Designing a minibinder for a Trichoplax DUF4440 protein

The target, a DUF4440 domain-containing protein from Trichoplax: MASGSESDIGDKISKASKKFHDTLNSNNLDEIKSMYTSDATLMPHGYESVIGNEAITEFYRSLKREGATHGKVSMVEWGAIGHDLLFERGTFTVYTKEGVPIDVGKYVTIWKEIDQELKAYIDIANSNSRNSSN

The starting minibinder, 86 residues long: GISPENAYAIYAFLLELGLVEVDDRKGGPRFASDEPDDVNERKLRAALRELFARAKASGENPSLAALGEAPLFEETLEYFFERVRQ

The site centres on a strand, loop and strand running from target Tyr95 to Val104. Along the binder's first helix, Pro4 meets target Glu98, Ala7 meets target Gly99, Tyr8 rests on target Tyr95, Tyr11 covers target Val100 and Pro101, and Leu15 also touches that proline. From a binder loop, Val22 contacts target Pro101, Ile102 and Val104, Asp24 hydrogen-bonds to target Ser129, and Pro29 lies against target Val100 and Pro101.

Every structure and binding effect here is a computational prediction, not a measurement. Each variant makes replacements in the template, the best binder so far.

1. Should p.Pro4Met with p.Pro29Glu be considered a gain-of-binding variant? Prediction: No, it loses binding heavily. No reliable complex emerges. Glutamate would put a charge beside nonpolar target Val100 and Pro101, a plausible cost, but either replacement could be responsible.

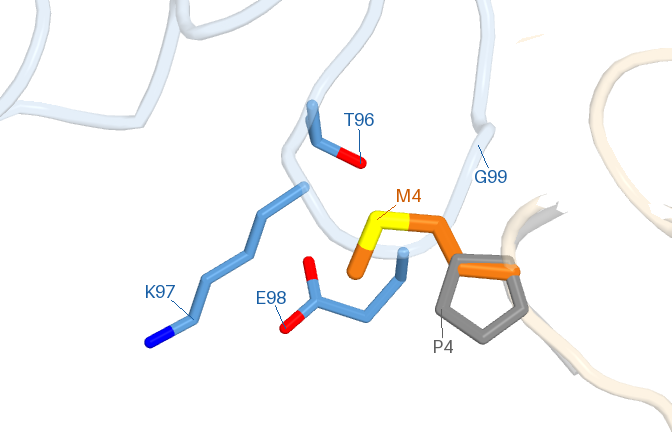
Binder p.Pro4Met overlaid on the template pose near target Lys97 to Gly99, with the old side chain gray, the new one orange and target residues blue. In every panel, a dashed line is a polar contact in that particular model; the description keeps to bonds found in a majority of the models.

2. Do p.Pro4Thr, p.Ala7Tyr, p.Ala12Tyr and p.Arg25Lys together damage the interface? Prediction: Yes, binding likely suffers greatly. The binder cannot be placed with confidence. Rings replacing the alanines beside target Gly99 and Tyr95 may crowd the helix, though the four effects cannot be separated.

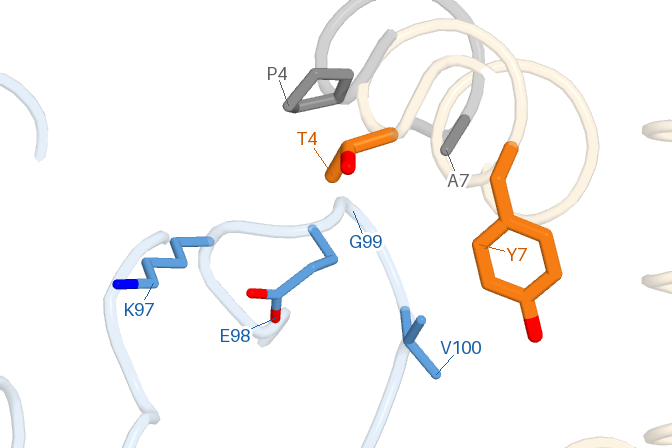
Binder p.Pro4Thr and p.Ala7Tyr overlaid on the template pose, with target Lys97 to Val100.

3. Would p.Pro4Tyr hurt how this binder sticks to the target? Prediction: Yes, it's expected to hurt badly. A large aromatic replaces the compact proline against target Glu98. With no dependable pose, it is unclear why this template rejects it.

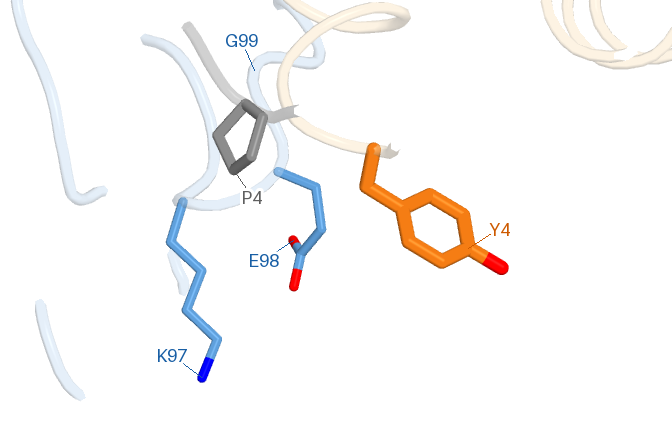
Binder p.Pro4Tyr overlaid on the template pose, with target Lys97 to Gly99.

4. Up, down, or flat: binding after p.Asp24Arg? Prediction: Far down. The binder's aspartate hydrogen-bonds to target Ser129. A longer, oppositely charged side chain may upset that arrangement in this template, but its placement is too uncertain to tell.

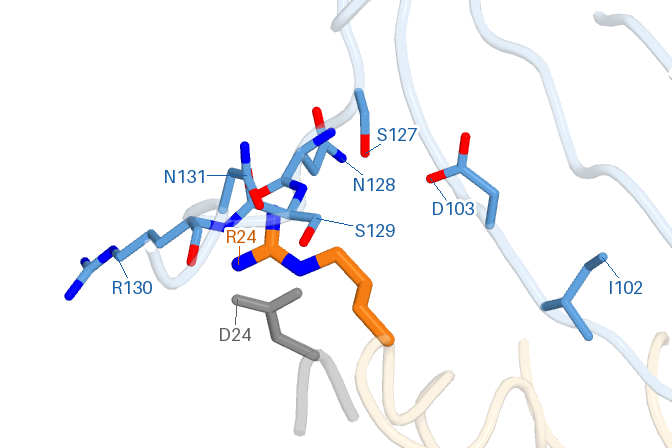
Binder p.Asp24Arg overlaid on the template pose, with target Asp103, Ser129 and Arg130.

5. Is binding diminished in the variant combining p.Tyr8Ser, p.Tyr11His, p.Val22Met and p.Gly27Leu? Prediction: Yes, greatly diminished. Side chains facing target Tyr95 and the nonpolar patch around target Pro101 change at once, leaving no trustworthy pose and no single culprit.

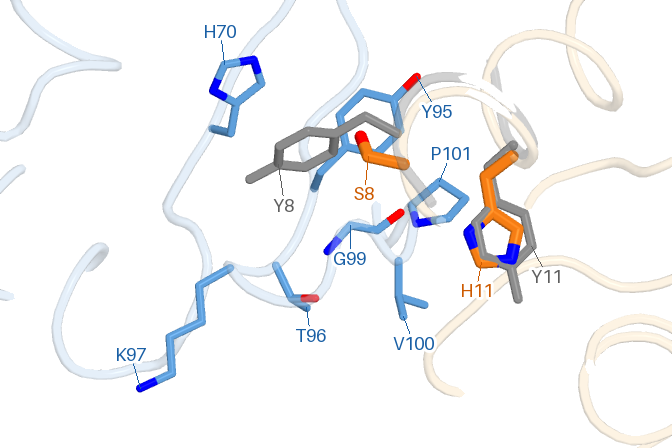
Binder p.Tyr8Ser and p.Tyr11His overlaid on the template pose, with target Tyr95, Val100 and Pro101.

6. Should p.Pro4Glu be considered a gain-of-binding variant? Prediction: No, it loses binding. The glutamate sits against target Glu98 just as the proline does. The contact survives, but it now pairs two negative charges, which may explain the loss.

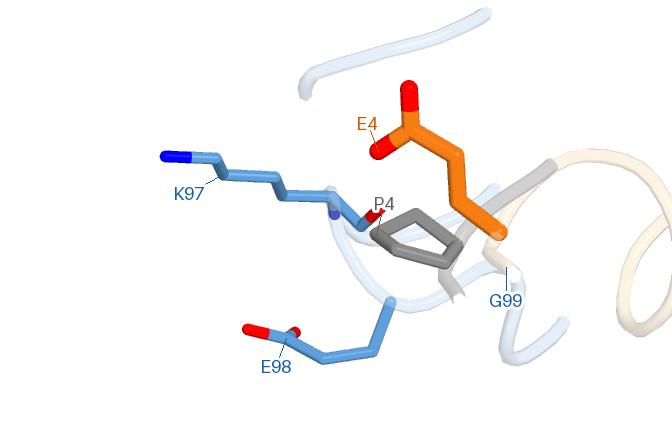
Binder p.Pro4Glu with target Lys97, Glu98 and Gly99.

7. Can you tell me whether p.Leu15Val damages the interface? Prediction: Yes, binding likely suffers severely. The leucine reaches target Pro101, while valine yields no convincing complex. Valine is shorter and less comfortable in a helix, and either property could matter.

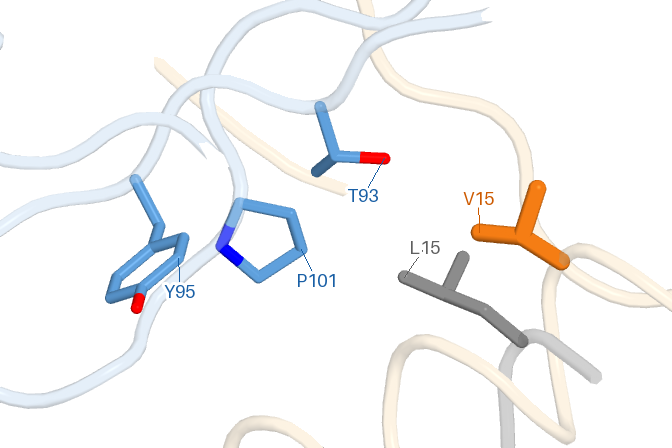
Binder p.Leu15Val with target Thr93, Tyr95 and Pro101.

8. Would p.Ala12Asp with p.Pro29Ala hurt how the binder sticks? Prediction: Yes, it should hurt a lot. Binder Ala12 only grazes target Tyr95, whereas binder Pro29 lies on target Val100 and Pro101. Losing that rigid ring may be costly, but the pose is uncertain and neither replacement is tested alone.

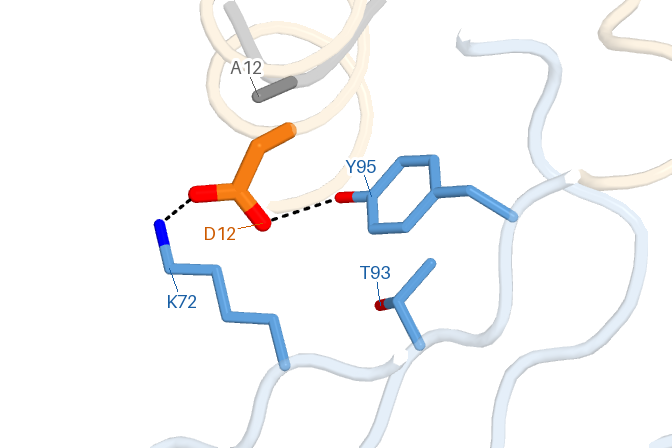
Binder p.Ala12Asp with target Lys72, Thr93 and Tyr95.

9. Up, down, or flat: binding after p.Tyr11Met? Prediction: Sharply down. The binder no longer docks convincingly. Flexible methionine is probably a poor substitute for a flat ring over target Val100 and Pro101. The starting design remains the template.

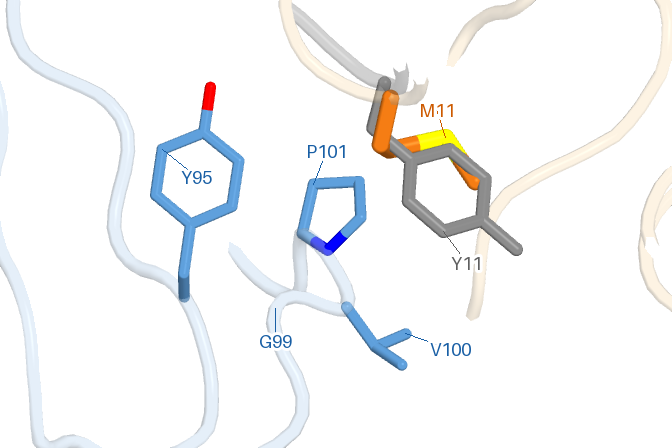
Binder p.Tyr11Met overlaid on the template pose, with target Val100 and Pro101.

10. Is binding diminished with p.Tyr8Ser, p.Tyr11Phe, p.Asp24Arg and p.Gly27Arg? Prediction: No; it is enhanced. Binder Ser8 keeps contact with target Tyr95, touches target Gly99 and hydrogen-bonds to target Lys72. Binder Phe11 preserves the ring over target Val100 and Pro101. Binder Arg24 hydrogen-bonds to target His45, makes a backbone hydrogen bond with target Ser129 and lies against target Asp103, a suitable opposite charge. Binder Arg27 hydrogen-bonds to the backbone of target Glu66 and rests on target Ile102, which the glycine only brushes.

Elsewhere, binder Leu15 and Val22 gain target Val104 and Asp103 respectively, while binder Pro29 leaves target Pro101. Since p.Asp24Arg alone fares badly, its effect seems to depend on its companions. All four replacements enter the template.

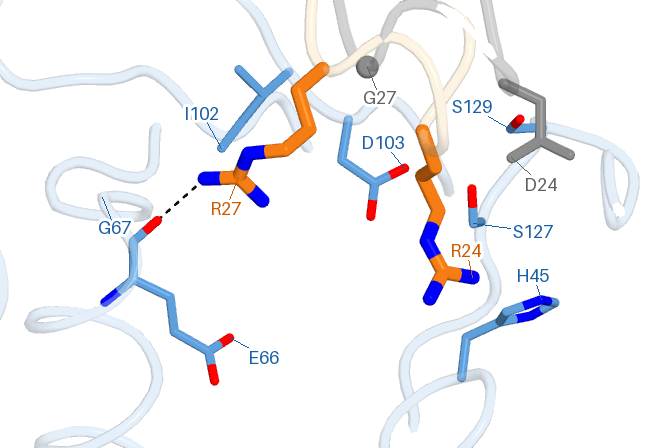
Binder p.Asp24Arg and p.Gly27Arg, the old binder overlaid on the new pose, with target His45, Glu66, Asp103 and Ser129.

11. Should p.Gly28Met be considered a gain-of-binding variant? Prediction: No, it loses binding by a wide margin. The glycine hardly touches target Pro101 and Ile102, yet methionine leaves no credible pose. The loop may need glycine's small size or backbone freedom.

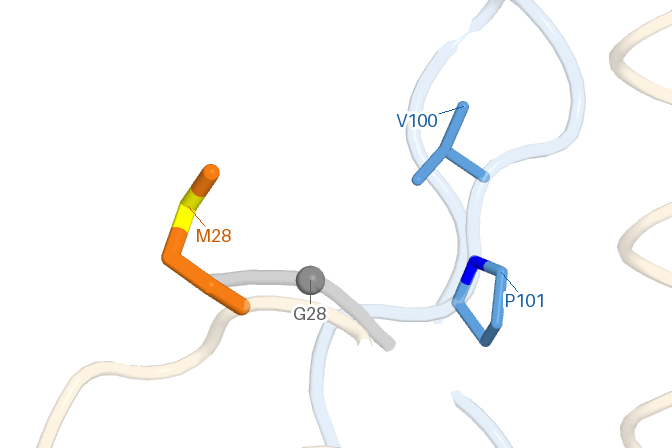
Binder p.Gly28Met overlaid on the template pose, with target Val100 and Pro101.

12. Do p.Ala7Tyr, p.Ala12Asn, p.Leu15Lys and p.Arg27Gln damage the interface? Prediction: Yes, binding likely suffers heavily. The complex becomes uncertain. Possible causes include bulk beside target Gly99, a charge against target Pro101 and Val104, and loss of the arginine that reaches target Glu66.

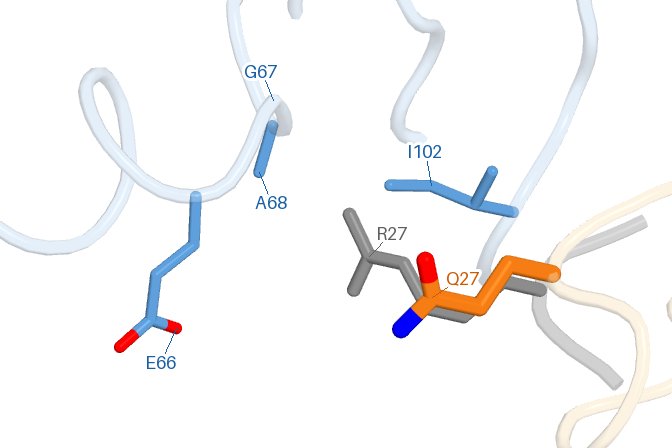
Binder p.Arg27Gln overlaid on the template pose, with target Glu66 and Ile102.

13. Would p.Ala12Arg with p.Pro29Tyr hurt how the binder sticks? Prediction: Yes, it's expected to hurt severely. Arginine might be repelled by nearby target Lys72, and tyrosine might not fit where the proline meets target Val100. Without a reliable pose, both remain guesses.

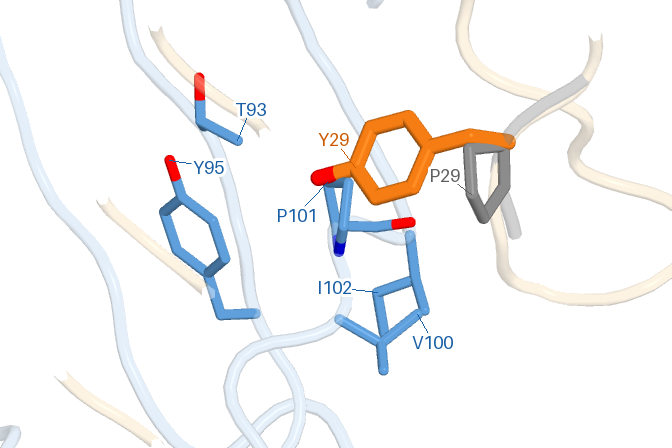
Binder p.Pro29Tyr overlaid on the template pose, with target Val100 to Ile102.

14. Up, down, or flat: binding after p.Ser8Trp and p.Arg83Tyr? Prediction: Down. The tryptophan spreads over target Lys72, Thr93, Tyr95 and Gly99, and Tyr83, in the binder's fourth helix, makes fuller contact with target Val100. The serine's hydrogen bond to target Lys72 disappears, however, and the extra packing may not make up for it.

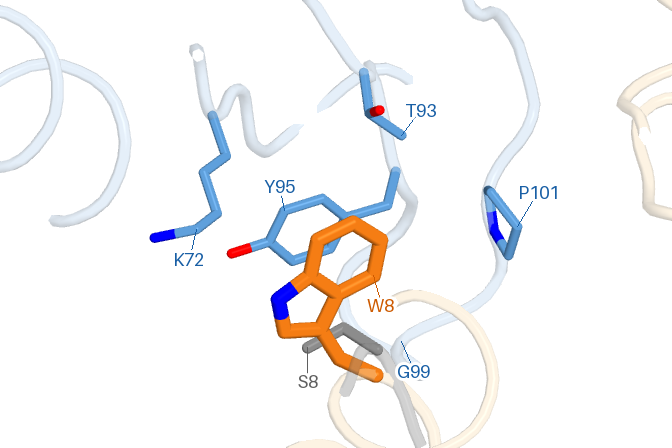
Binder p.Ser8Trp with target Lys72, Thr93, Tyr95 and Gly99.

15. Is binding diminished by p.Pro4Tyr on the current template? Prediction: No; it is enhanced. The proline touches target Lys97 and Glu98, whereas the tyrosine reaches target His70, Tyr95 and Gly99. Binder Pro29 regains target Pro101, and binder Ser8 gives up target Gly99. This same replacement fares badly in variant 3; perhaps shrinking binder Tyr8 to serine has since made room for the ring. The template takes on Tyr4.

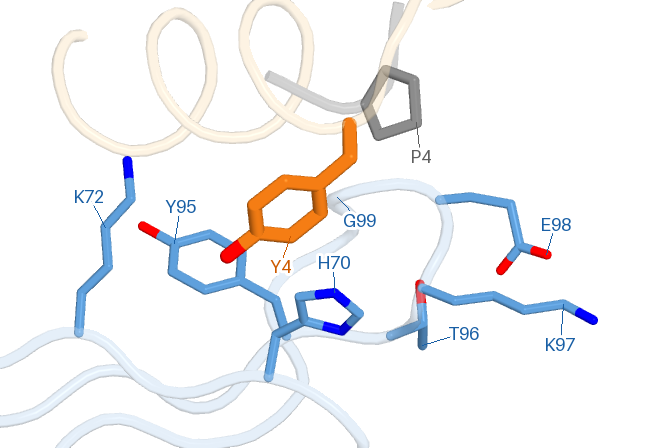
Binder p.Pro4Tyr with target His70, Tyr95, Glu98 and Gly99.

16. Should p.Ala12Asp with p.Arg25Asn be considered a gain-of-binding variant? Prediction: Yes, it gains binding. Where alanine offers little, binder Asp12 forms a salt bridge with target Lys72 and a hydrogen bond with target Tyr95. Binder Asn25 trades the arginine's contact with target Asn131 for a hydrogen bond to the backbone of target Arg130. Binder Arg24 settles against target His45, while binder Leu15 and Arg27 lose target Val104 and Ile102 respectively. The new polar bonds plausibly outweigh those losses, and both replacements join the template.

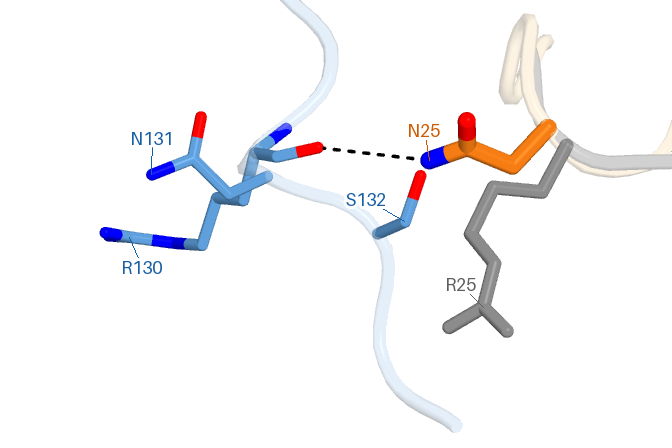
Binder p.Arg25Asn with target Arg130, Asn131 and Ser132.

17. Can you tell me whether p.Val22Phe damages the interface? Prediction: Yes, binding likely suffers greatly. The ring keeps target Ile102 to Val104 but loses target Pro101. Although binder Phe11 gains target Gly99, binder Arg24 loses its packing and salt bridge with target Asp103 and its backbone hydrogen bond with target Ser129. The added bulk appears to displace the loop.

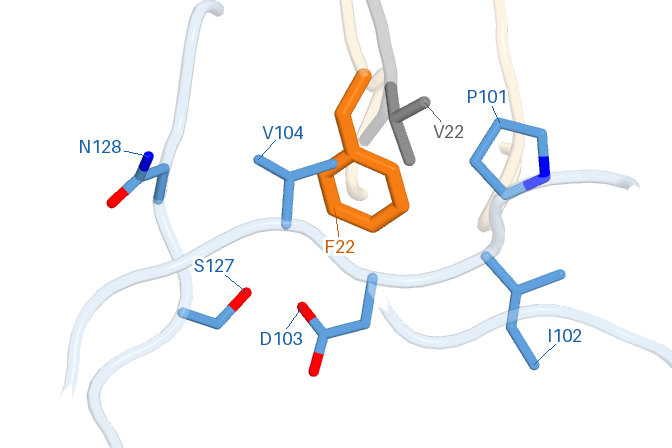
Binder p.Val22Phe with target Pro101 to Val104.

18. Would p.Ala7Lys with p.Asp23Tyr hurt how the binder sticks? Prediction: Yes, it should hurt badly. The lysine only skims target Gly99, where alanine sits snugly, and binder position 23 stays peripheral. Despite some new contacts elsewhere, binder Tyr4 loses target Tyr95, binder Ser8 its bond to target Lys72, and binder Val22 its contact with target Asp103. The long lysine may shift the helix, though it is not tested alone.

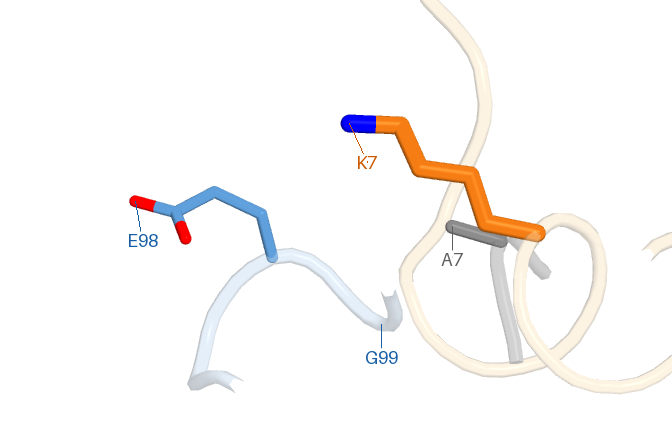
Binder p.Ala7Lys with target Glu98 and Gly99.

The best design is variant 16, predicted to bind far better than the start. It carries p.Pro4Tyr, p.Tyr8Ser, p.Tyr11Phe, p.Ala12Asp, p.Asp24Arg, p.Arg25Asn and p.Gly27Arg, and its interface is modelled with confidence.

Its sequence: GISYENASAIFDFLLELGLVEVDRNKRGPRFASDEPDDVNERKLRAALRELFARAKASGENPSLAALGEAPLFEETLEYFFERVRQ

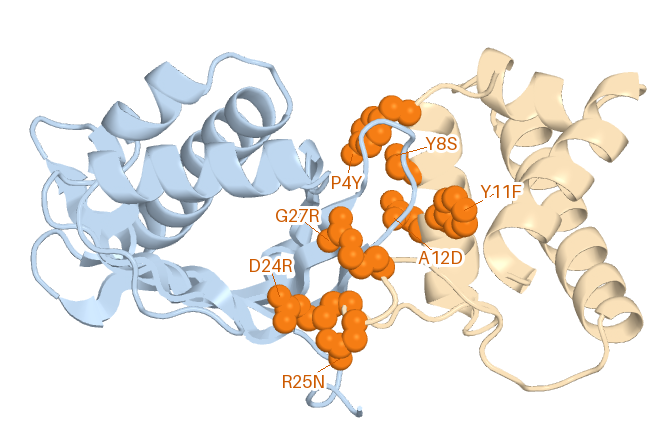
The whole final complex, with the target pale blue, the binder pale orange and side chains that differ from the start as orange spheres.

So what does this target want? The predictions favor a closely fitted nonpolar cover around target Pro101: an aromatic ring at binder position 11, leucine at 15, valine at 22 and probably proline at 29. Along the binder helix, they favor small residues at 7 and 8, alanine against target Gly99 and serine bonding to target Lys72. In that setting, binder Tyr4 can reach target His70 and Tyr95, and binder Asp12 can pair with target Lys72.

In the binder loop, the favored combination has Arg24 engaging target His45, Asp103 and Ser129, and Asn25 bonding to the backbone of target Arg130. Binder Arg27 is carried along, but its own contribution is unclear.

The predictions argue against glutamate at binder position 4, methionine at 11 or 28, valine at 15 and phenylalanine at 22. Bulk at 7 or 8 and replacement of binder Pro29 also look unfavorable, though only in combined variants. Context matters throughout: binder Tyr4, Ser8, Asp12 and Arg24 all appear in poorly ranked variants before finding a place in the best one.